# Shaping a nanobody against an eCIS core domain protein

Our starting design is a nanobody with no reliably predicted position on its target, an eCIS core domain-containing protein from Bacteroidota. Every structure here, and every verdict on whether binding rises, falls or holds, is computed rather than measured.

Target sequence: MKVRIKENSLLAKIAARKMKADKVAIVFGNTIHLHQTTRTEFLDNKEWVCHELKHVEQYKRNGFVVFICKYLFDWLKNGYYNNKFEVEARRSELEIEKIKTTEFI

Starting nanobody: EVQLVESGGGLVQAGGFLRLSCELRGSTFSRGVTAWFRQAPGKEREFVAGMDFSGYSTEFVKGRFTISRDNAKSTVYLQMSSLKPEDTAIYFCARSRSSYLTGRPSGYAYWGRGTQVTVSS

Folding the sequences together gives this model.
């Protein structure tokens, strides 16, 4: 699987303001957008990487627009933490072998 | 730099309640995520409750524990009700400056020393 990492992303900077956080990683399609964390720092946090890789898979599985709609619907119904896509991502955090089969571009 | 100070633990009878406090010192309180974990003897740390960037809270212990915050006091609270002997543990406050709210201890950079909660039958 090919996954793009974009450092100093404007999208992630905007997300950081809304999330009131310093360090942010946010997935948009096949790209992990970073704010205040470098590619190297992010990739060293293997559990966080696996979490975000699951979101890339969810985009691929559902399609870009459909995933966003499903995510927002579930978020309205169950909240952020209990969103079924977030639950799935947290369950994937120990699937470290997926990092080895991922090409980060 | 960032320091977390837990308080409010103690001995309580089953069915009772306690409110734990976690005071954040040093860093901007309103940024990042905060979580409560607990650890019973011989067990791994277990997620109890967390508060994300928007103030949305979640809890693992269904309907008995509520997390809240007071920005003016730089304090996060864990309100525990209907306490049971199996809730006996050391309760830890944990914090990350990232937006990553997780049930895994490895996701948190800052930890308090913990406060003991003992629930007698």

Numbering runs sequentially along each chain, without an antibody scheme. Residues are the nanobody's unless marked as the target's. Each design is built on the baseline, the best design so far.

## Leu31 and Ile53

With leucine in place of Arg31 and isoleucine in place of Phe53, is the nanobody predicted to bind more tightly?

Result: No, predicted binding is weaker. The binding loops CDR1 and CDR2 lose a charge and a ring, respectively, but neither design docks reliably enough for contacts to explain the decline.

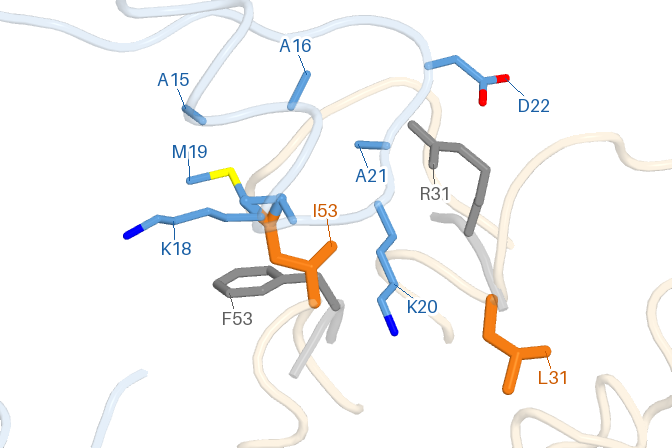
Leu31 and Ile53 (orange) replace arginine and phenylalanine (gray) near target Lys18, Met19 and Lys20 (blue). Only one of the repeated predictions is pictured each time, with dashes for its possible hydrogen bonds; the text goes by what most predictions agree on, which may be fewer bonds.

## Phe31 and Tyr53

Should we expect phenylalanine in place of Arg31 and tyrosine in place of Phe53 to boost binding?

Result: No, expect a decline. Aromatic rings at both positions leave the placement uncertain and the cause unknown. The starting design remains the baseline.

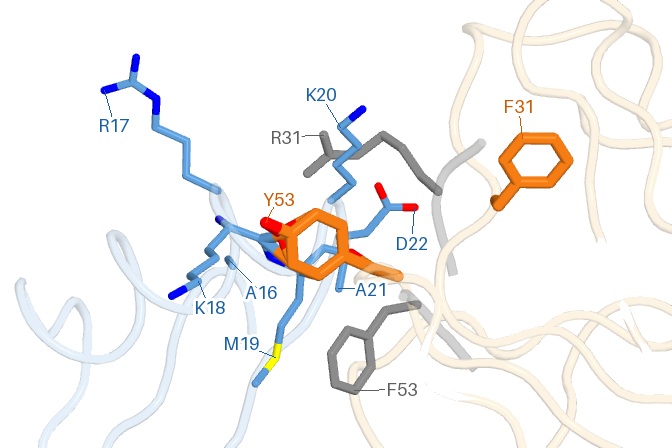
The Phe31 and Tyr53 replacements appear with target Met19, Lys20 and Asp22.

## Phe56 and Trp100

Would phenylalanine in place of Tyr56 and tryptophan in place of Tyr100 disrupt binding?

Result: No, predicted binding improves greatly, and this becomes the baseline. The nanobody now has a definite position. Trp100, in CDR3, lies against target Glu47, Trp48, His51 and Glu93, hydrogen bonding to the last, while Phe56 only grazes target Tyr81. Tryptophan's broad ring and hydrogen bond donor probably matter more, though the replacements are not tested separately.

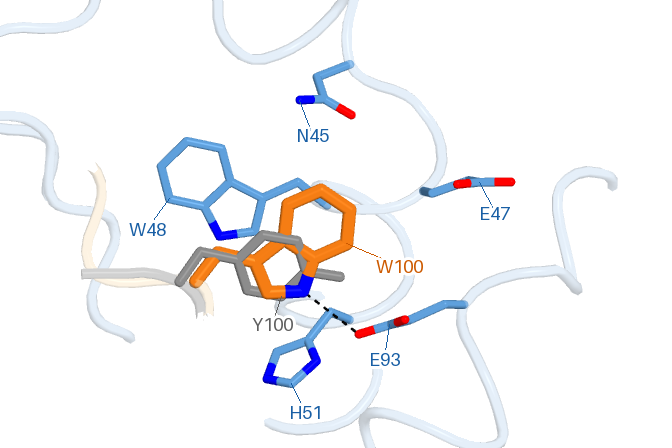
The Trp100 replacement appears with target Glu47, Trp48, His51 and Glu93.

## Gly99 and Arg103

Do glycine in place of Ser99 and arginine in place of Gly103 tighten predicted binding?

Result: No, modelled binding is weaker. Gly99 keeps the backbone hydrogen bond with target Lys23 but loses serine's contact with target Met19. Arg103 merely brushes target Tyr81, apparently too little to compensate.

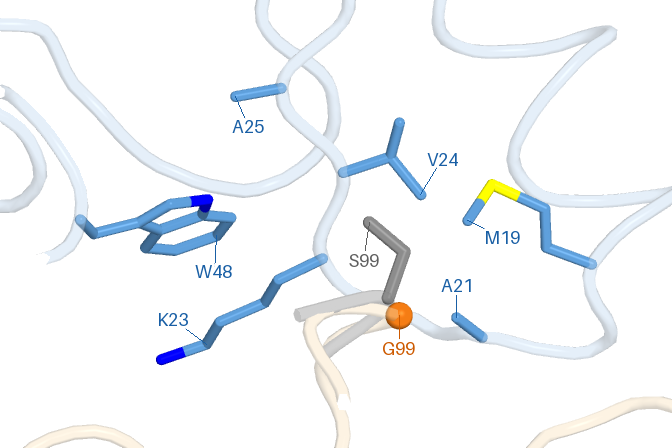
The Gly99 replacement is shown with target Met19 and Lys23.

## Ala30 and Ile53

Should we expect a boost from alanine in place of Ser30 and isoleucine in place of Phe53?

Result: No, a decline is predicted. Position 30 loses a faint contact with target Lys20, while Ile53 still meets target Met19 and Lys20. Ser99 and Leu101 even gain contacts, so the interface offers no clear explanation.

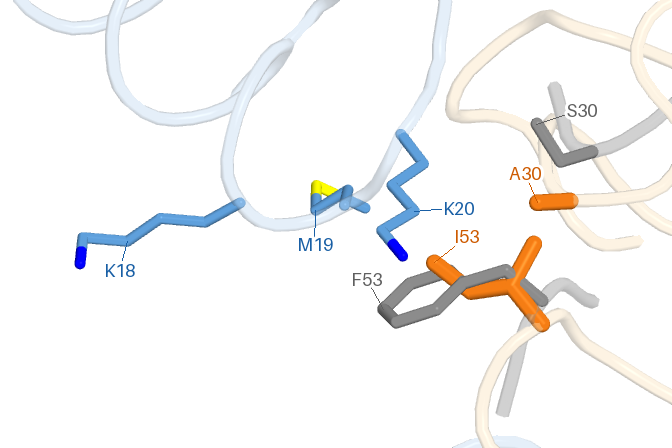
The Ala30 and Ile53 replacements appear with target Lys18, Met19 and Lys20.

## Gly30 and Gly98

Would glycine in place of both Ser30 and Ser98 disrupt binding?

Result: Yes, predicted binding suffers badly. Ser98 rests against target Lys23 and Trp48, whereas Gly98 only skims target Ala21 and Lys23. Arg104 also shifts its salt bridge from target Glu47 to Glu93, while position 30 keeps its faint contact. Glycine's flexibility may unsettle CDR3.

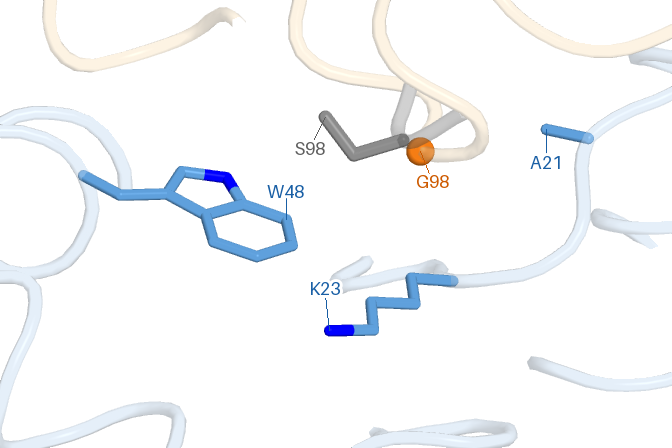
The Gly98 replacement is drawn with target Ala21, Lys23 and Trp48.

## Tyr100 and Ser104

With tyrosine in place of Trp100 and serine in place of Arg104, is predicted binding tighter than the baseline's?

Result: No, it is computed to be far weaker, and the placement becomes uncertain. Tyrosine probably covers less of tryptophan's site, and neutral serine cannot reproduce arginine's salt bridge with target Glu47.

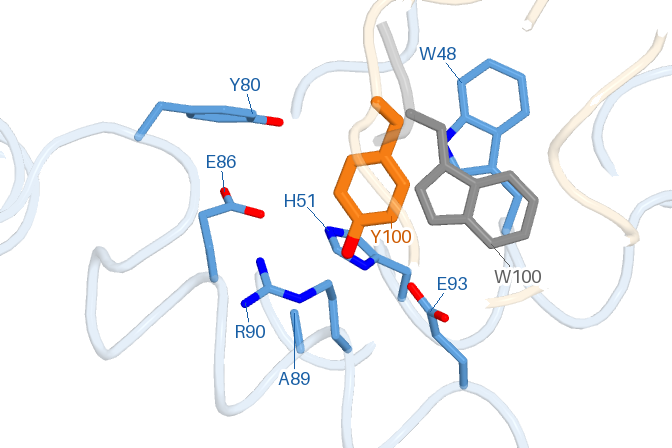
The Tyr100 replacement, laid onto the baseline's pose, appears with target Trp48, His51 and Glu93.

## Ser100 and Lys102

Should serine in place of Trp100 and lysine in place of Thr102 boost binding?

Result: No, expect a steep decline, with no dependable docking. Both original residues hydrogen bond to target Glu93. Lysine could in principle pair with that acid, but seemingly cannot offset the loss of the large ring.

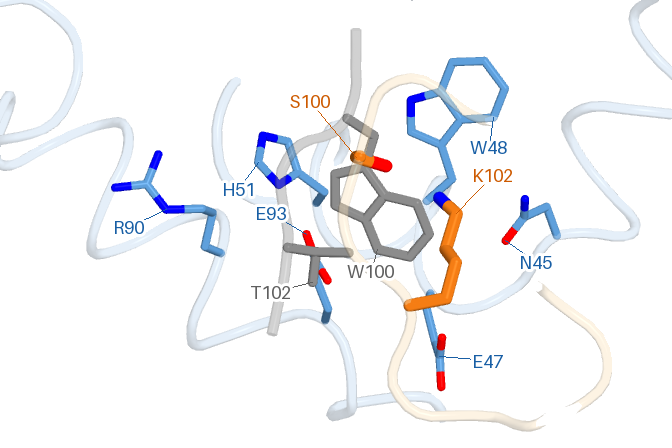
The Ser100 and Lys102 replacements are shown with target Trp48, Arg90 and Glu93.

## Gln53 and Thr104

Would glutamine in place of Phe53 and threonine in place of Arg104 disrupt binding?

Result: Yes, severe disruption is predicted, and the nanobody's position is unresolved. The design gives up both a ring against target Met19 and Lys20 and a charge paired with target Glu47. Either loss could be responsible.

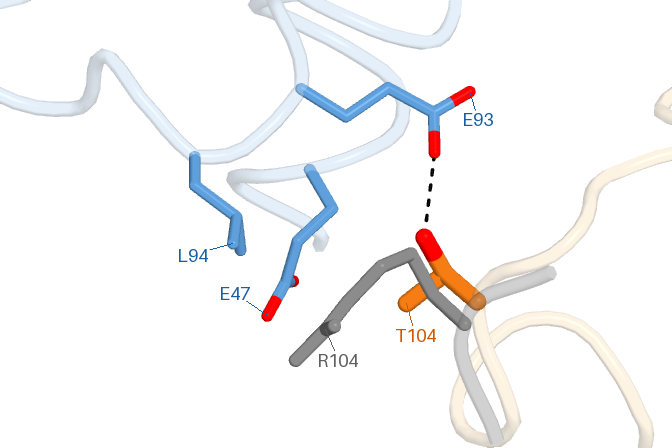
The Thr104 replacement appears with target Glu47, Glu93 and Leu94.

## Leu33 and Met54

Do leucine in place of Val33 and methionine in place of Ser54 tighten predicted binding?

Result: Yes, modelled binding is tighter, and both replacements join the baseline. Ser54 has no lasting contact, but Met54 reaches target Trp75, plausibly because a long, flexible, nonpolar chain suits that ring. Leu33, like valine, makes no consistent contact. Elsewhere, Ser57 and Thr58 gain hydrogen bonds to target Asn82, and Ser99 meets target Val24.

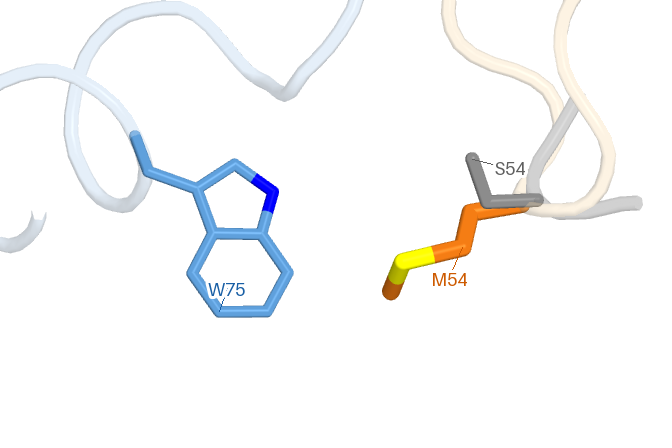
The Met54 replacement is drawn with target Trp75.

## Met100 and Lys104

Should we expect methionine in place of Trp100 and lysine in place of Arg104 to boost binding?

Result: No, expect a large drop and no reliable placement. Both original residues lie against target Glu47 and Glu93. The replacements preserve hydrophobicity and charge, suggesting that shape and hydrogen bonding also matter here.

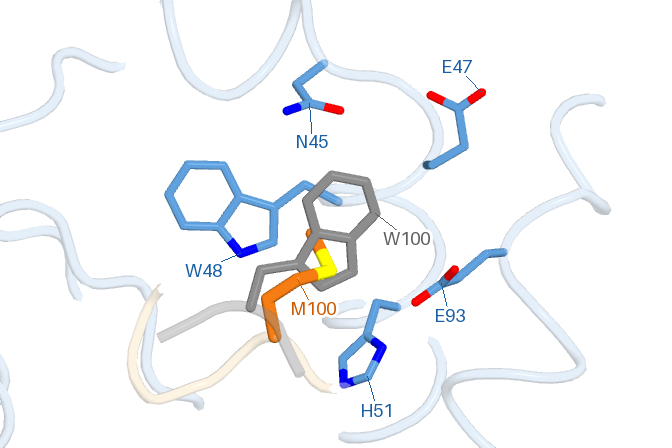
The Met100 replacement appears with target Trp48, His51 and Glu93.

## Lys58 and Arg99

Would lysine in place of Thr58 and arginine in place of Ser99 disrupt binding?

Result: Yes, predicted binding falls sharply, and docking becomes uncertain. In the baseline, Thr58 hydrogen bonds to target Asn82, and Ser99 nestles against the target strand at Val24 and Ala25. Long, charged side chains may not fit such close quarters.

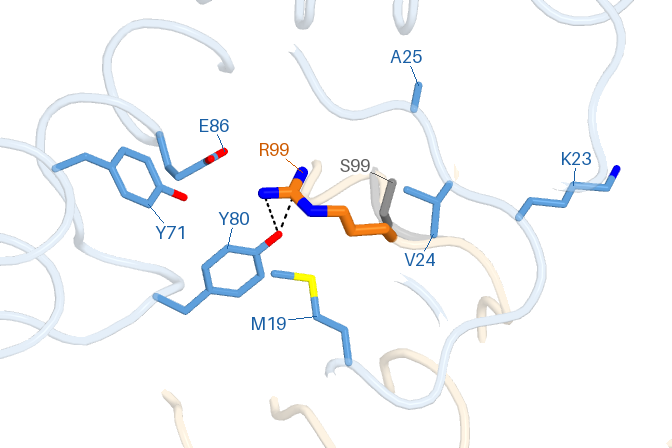
The Arg99 replacement is shown with target Met19, Val24 and Ala25.

## Asn57 and Ser102

With asparagine in place of Ser57 and serine in place of Thr102, is tighter binding predicted?

Result: No, computed binding is much weaker. Ser102 keeps the hydrogen bond to target Glu93 and adds one to target Tyr81. However, position 57 loses its backbone bond to target Asn82, and Arg104 stops packing against target Glu47. These losses may outweigh the gain.

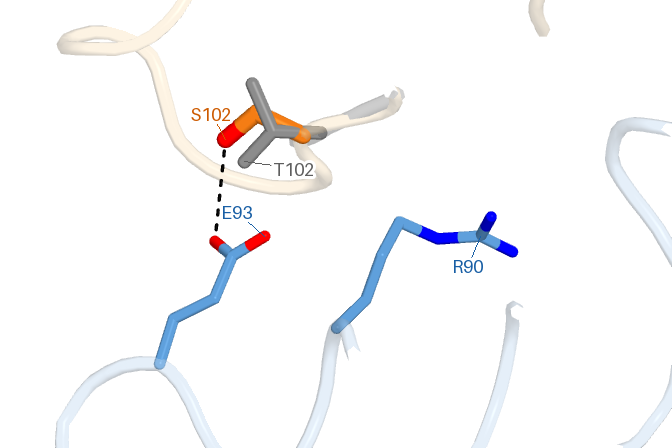
The Ser102 replacement appears with target Arg90 and Glu93.

## Val53 and Lys104

Is a boost likely from valine in place of Phe53 and lysine in place of Arg104?

Result: No, expect a major decline. Phe53 presses against target Met19 and Tyr80, whereas the smaller valine hardly reaches the methionine. Lys104 contacts target Glu93 but, despite its charge, misses the salt bridge with target Glu47. Ser57 also loses its bond to target Asn82.

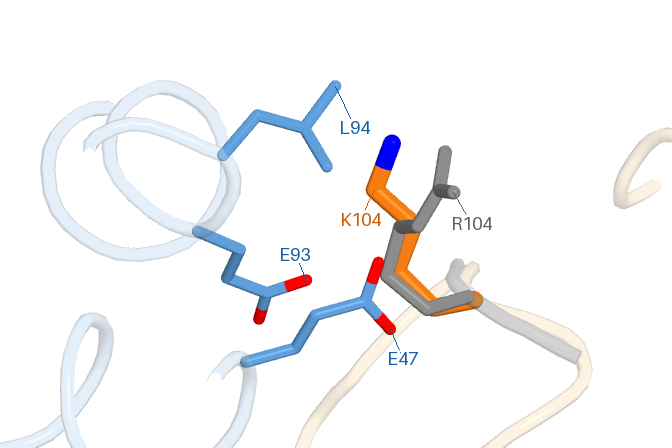
The Lys104 replacement is drawn with target Glu47, Glu93 and Leu94.

## Phe58 and Met100

Would phenylalanine in place of Thr58 and methionine in place of Trp100 disrupt binding?

Result: Yes, modelled binding is heavily disrupted, leaving no trustworthy placement. Neither new side chain can donate a hydrogen bond, which probably costs the links to target Asn82 and Glu93.

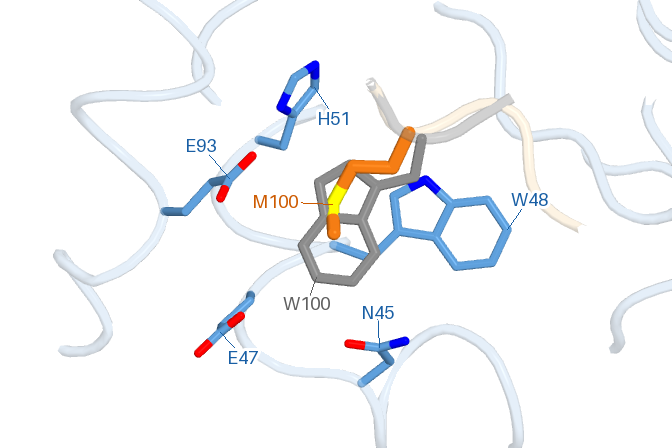
The Met100 replacement is shown with target Glu47, Trp48 and Glu93.

## Ile98 and Asn101

Do isoleucine in place of Ser98 and asparagine in place of Leu101 tighten predicted binding?

Result: No, it is computed to be weaker. Both positions keep their neighbours, and Asn101 adds hydrogen bonds to target Tyr80 and Arg90, so contacts alone do not explain this. Stripping water from a polar amide may cost more than those bonds repay.

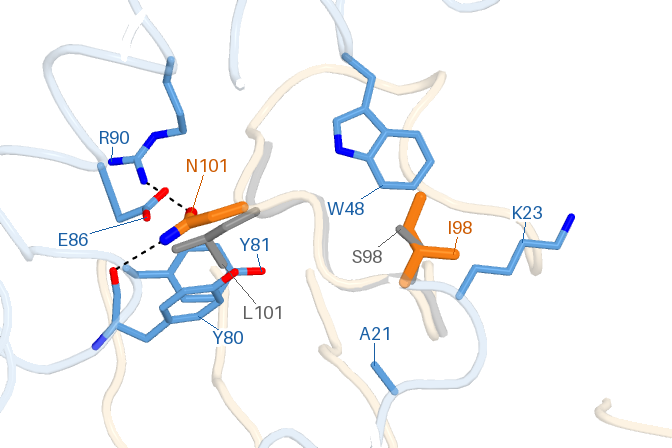
The Ile98 and Asn101 replacements appear with target Trp48, Tyr80, Tyr81 and Arg90.

## Arg50 and Leu108

Should we expect a boost from arginine in place of Gly50 and leucine in place of Tyr108?

Result: No, a sharp decline is predicted. Arg50 hydrogen bonds to target Tyr81, while position 108 loses its light touch there. Arg31's salt bridge with target Asp22 and Ser57's bond to target Asn82 disappear, perhaps because the added bulk shifts the loops.

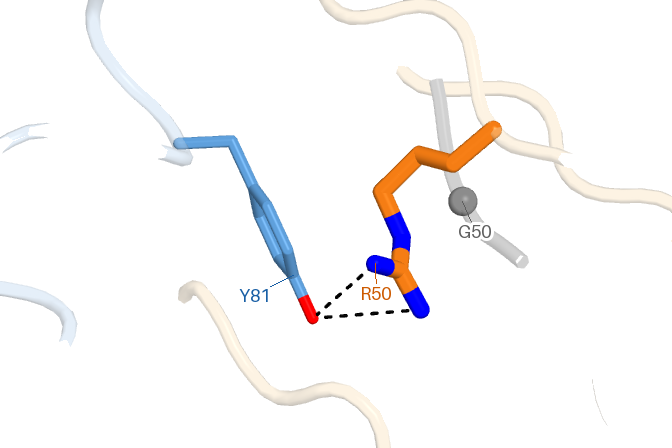
The Arg50 replacement is drawn with target Tyr81.

## Phe32 and Ile101

Would phenylalanine in place of Gly32 and isoleucine in place of Leu101 disrupt binding?

Result: No, they enhance predicted binding and join the baseline. Where glycine only grazes target Lys20, Phe32 forms a backbone hydrogen bond with it and rests against target Met19, Ala21 and Tyr80. Ile101 keeps leucine's neighbours, target Tyr80, Tyr81 and Glu86. CDR2 also gains contacts, although Arg31 loses its salt bridge. Added nonpolar packing is a plausible cause, but neither replacement is tested alone.

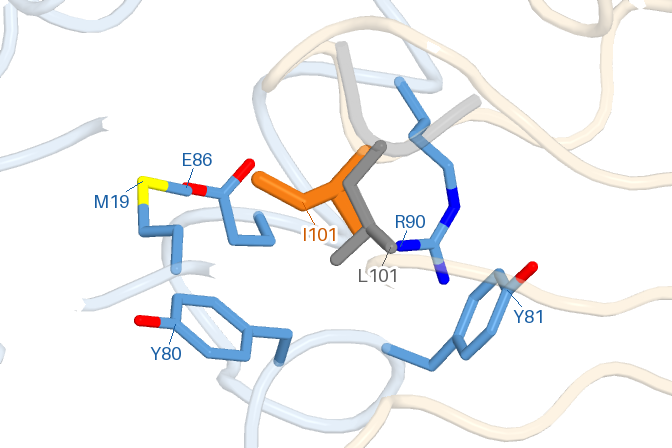
The Ile101 replacement appears with target Tyr80, Tyr81 and Glu86.

## Asp57 and Gln104

With aspartate in place of Ser57 and glutamine in place of Arg104, is predicted binding tighter than the baseline's?

Result: No, modelled binding is far weaker. Asp57 loses the backbone hydrogen bond to target Asn82, and neutral Gln104 gives up the salt bridge with target Glu47. Met54, Phe56 and Tyr108 also shed contacts, suggesting a wider loosening.

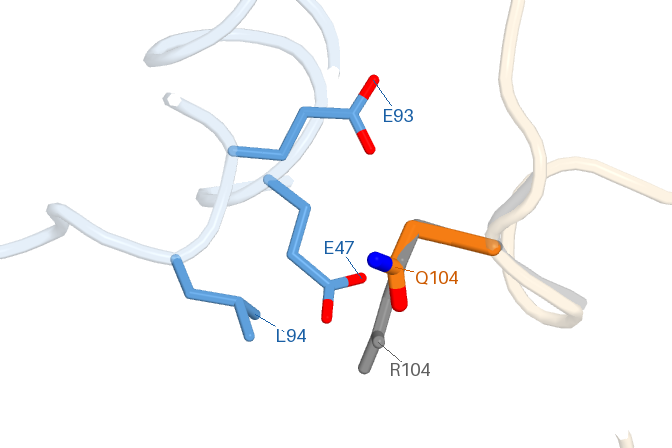
The Gln104 replacement is shown with target Glu47, Glu93 and Leu94.

## What does this target want from a binder?

The best design carries Phe32, Leu33, Met54, Phe56, Trp100 and Ile101. It is predicted to bind far better than the start, through a confidently modelled interface.

Its sequence: EVQLVESGGGLVQAGGFLRLSCELRGSTFSRFLTAWFRQAPGKEREFVAGMDFMGFSTEFVKGRFTISRDNAKSTVYLQMSSLKPEDTAIYFCARSRSSWITGRPSGYAYWGRGTQVTVSS

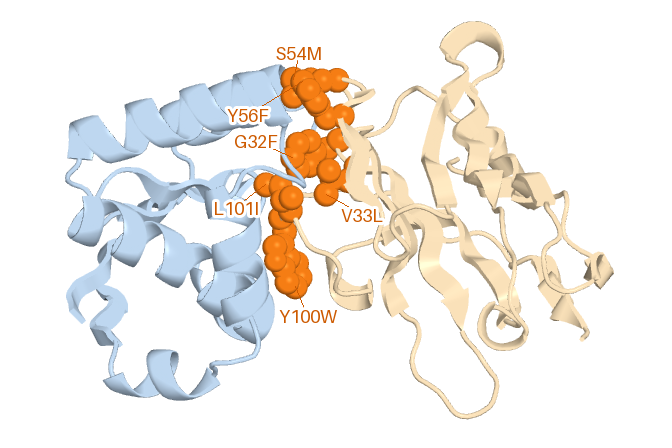
The whole complex shows the target in pale blue and the nanobody in pale orange, with side chains changed from the start as orange spheres.

In CDR3, the predictions favor tryptophan at 100, against target Trp48, His51 and Glu93, and arginine at 104, paired with target Glu47. Every design replacing either fares far worse, though each also carries a second replacement. Nearby, they favor small serines at 98 and 99, a branched nonpolar residue at 101 against target Tyr80 and Tyr81, and a hydroxyl at 102 for target Glu93.

In the other loops, they favor phenylalanines at 32 and 53 around target Met19, methionine at 54 reaching target Trp75, and Ser57 and Thr58 bonding to target Asn82.

They argue against glycine at 98 or 99, smaller side chains at 53, and bulk at 50, 58 or 99. They also caution against treating lysine as equivalent to arginine, or assuming that an extra hydrogen bond makes a better design.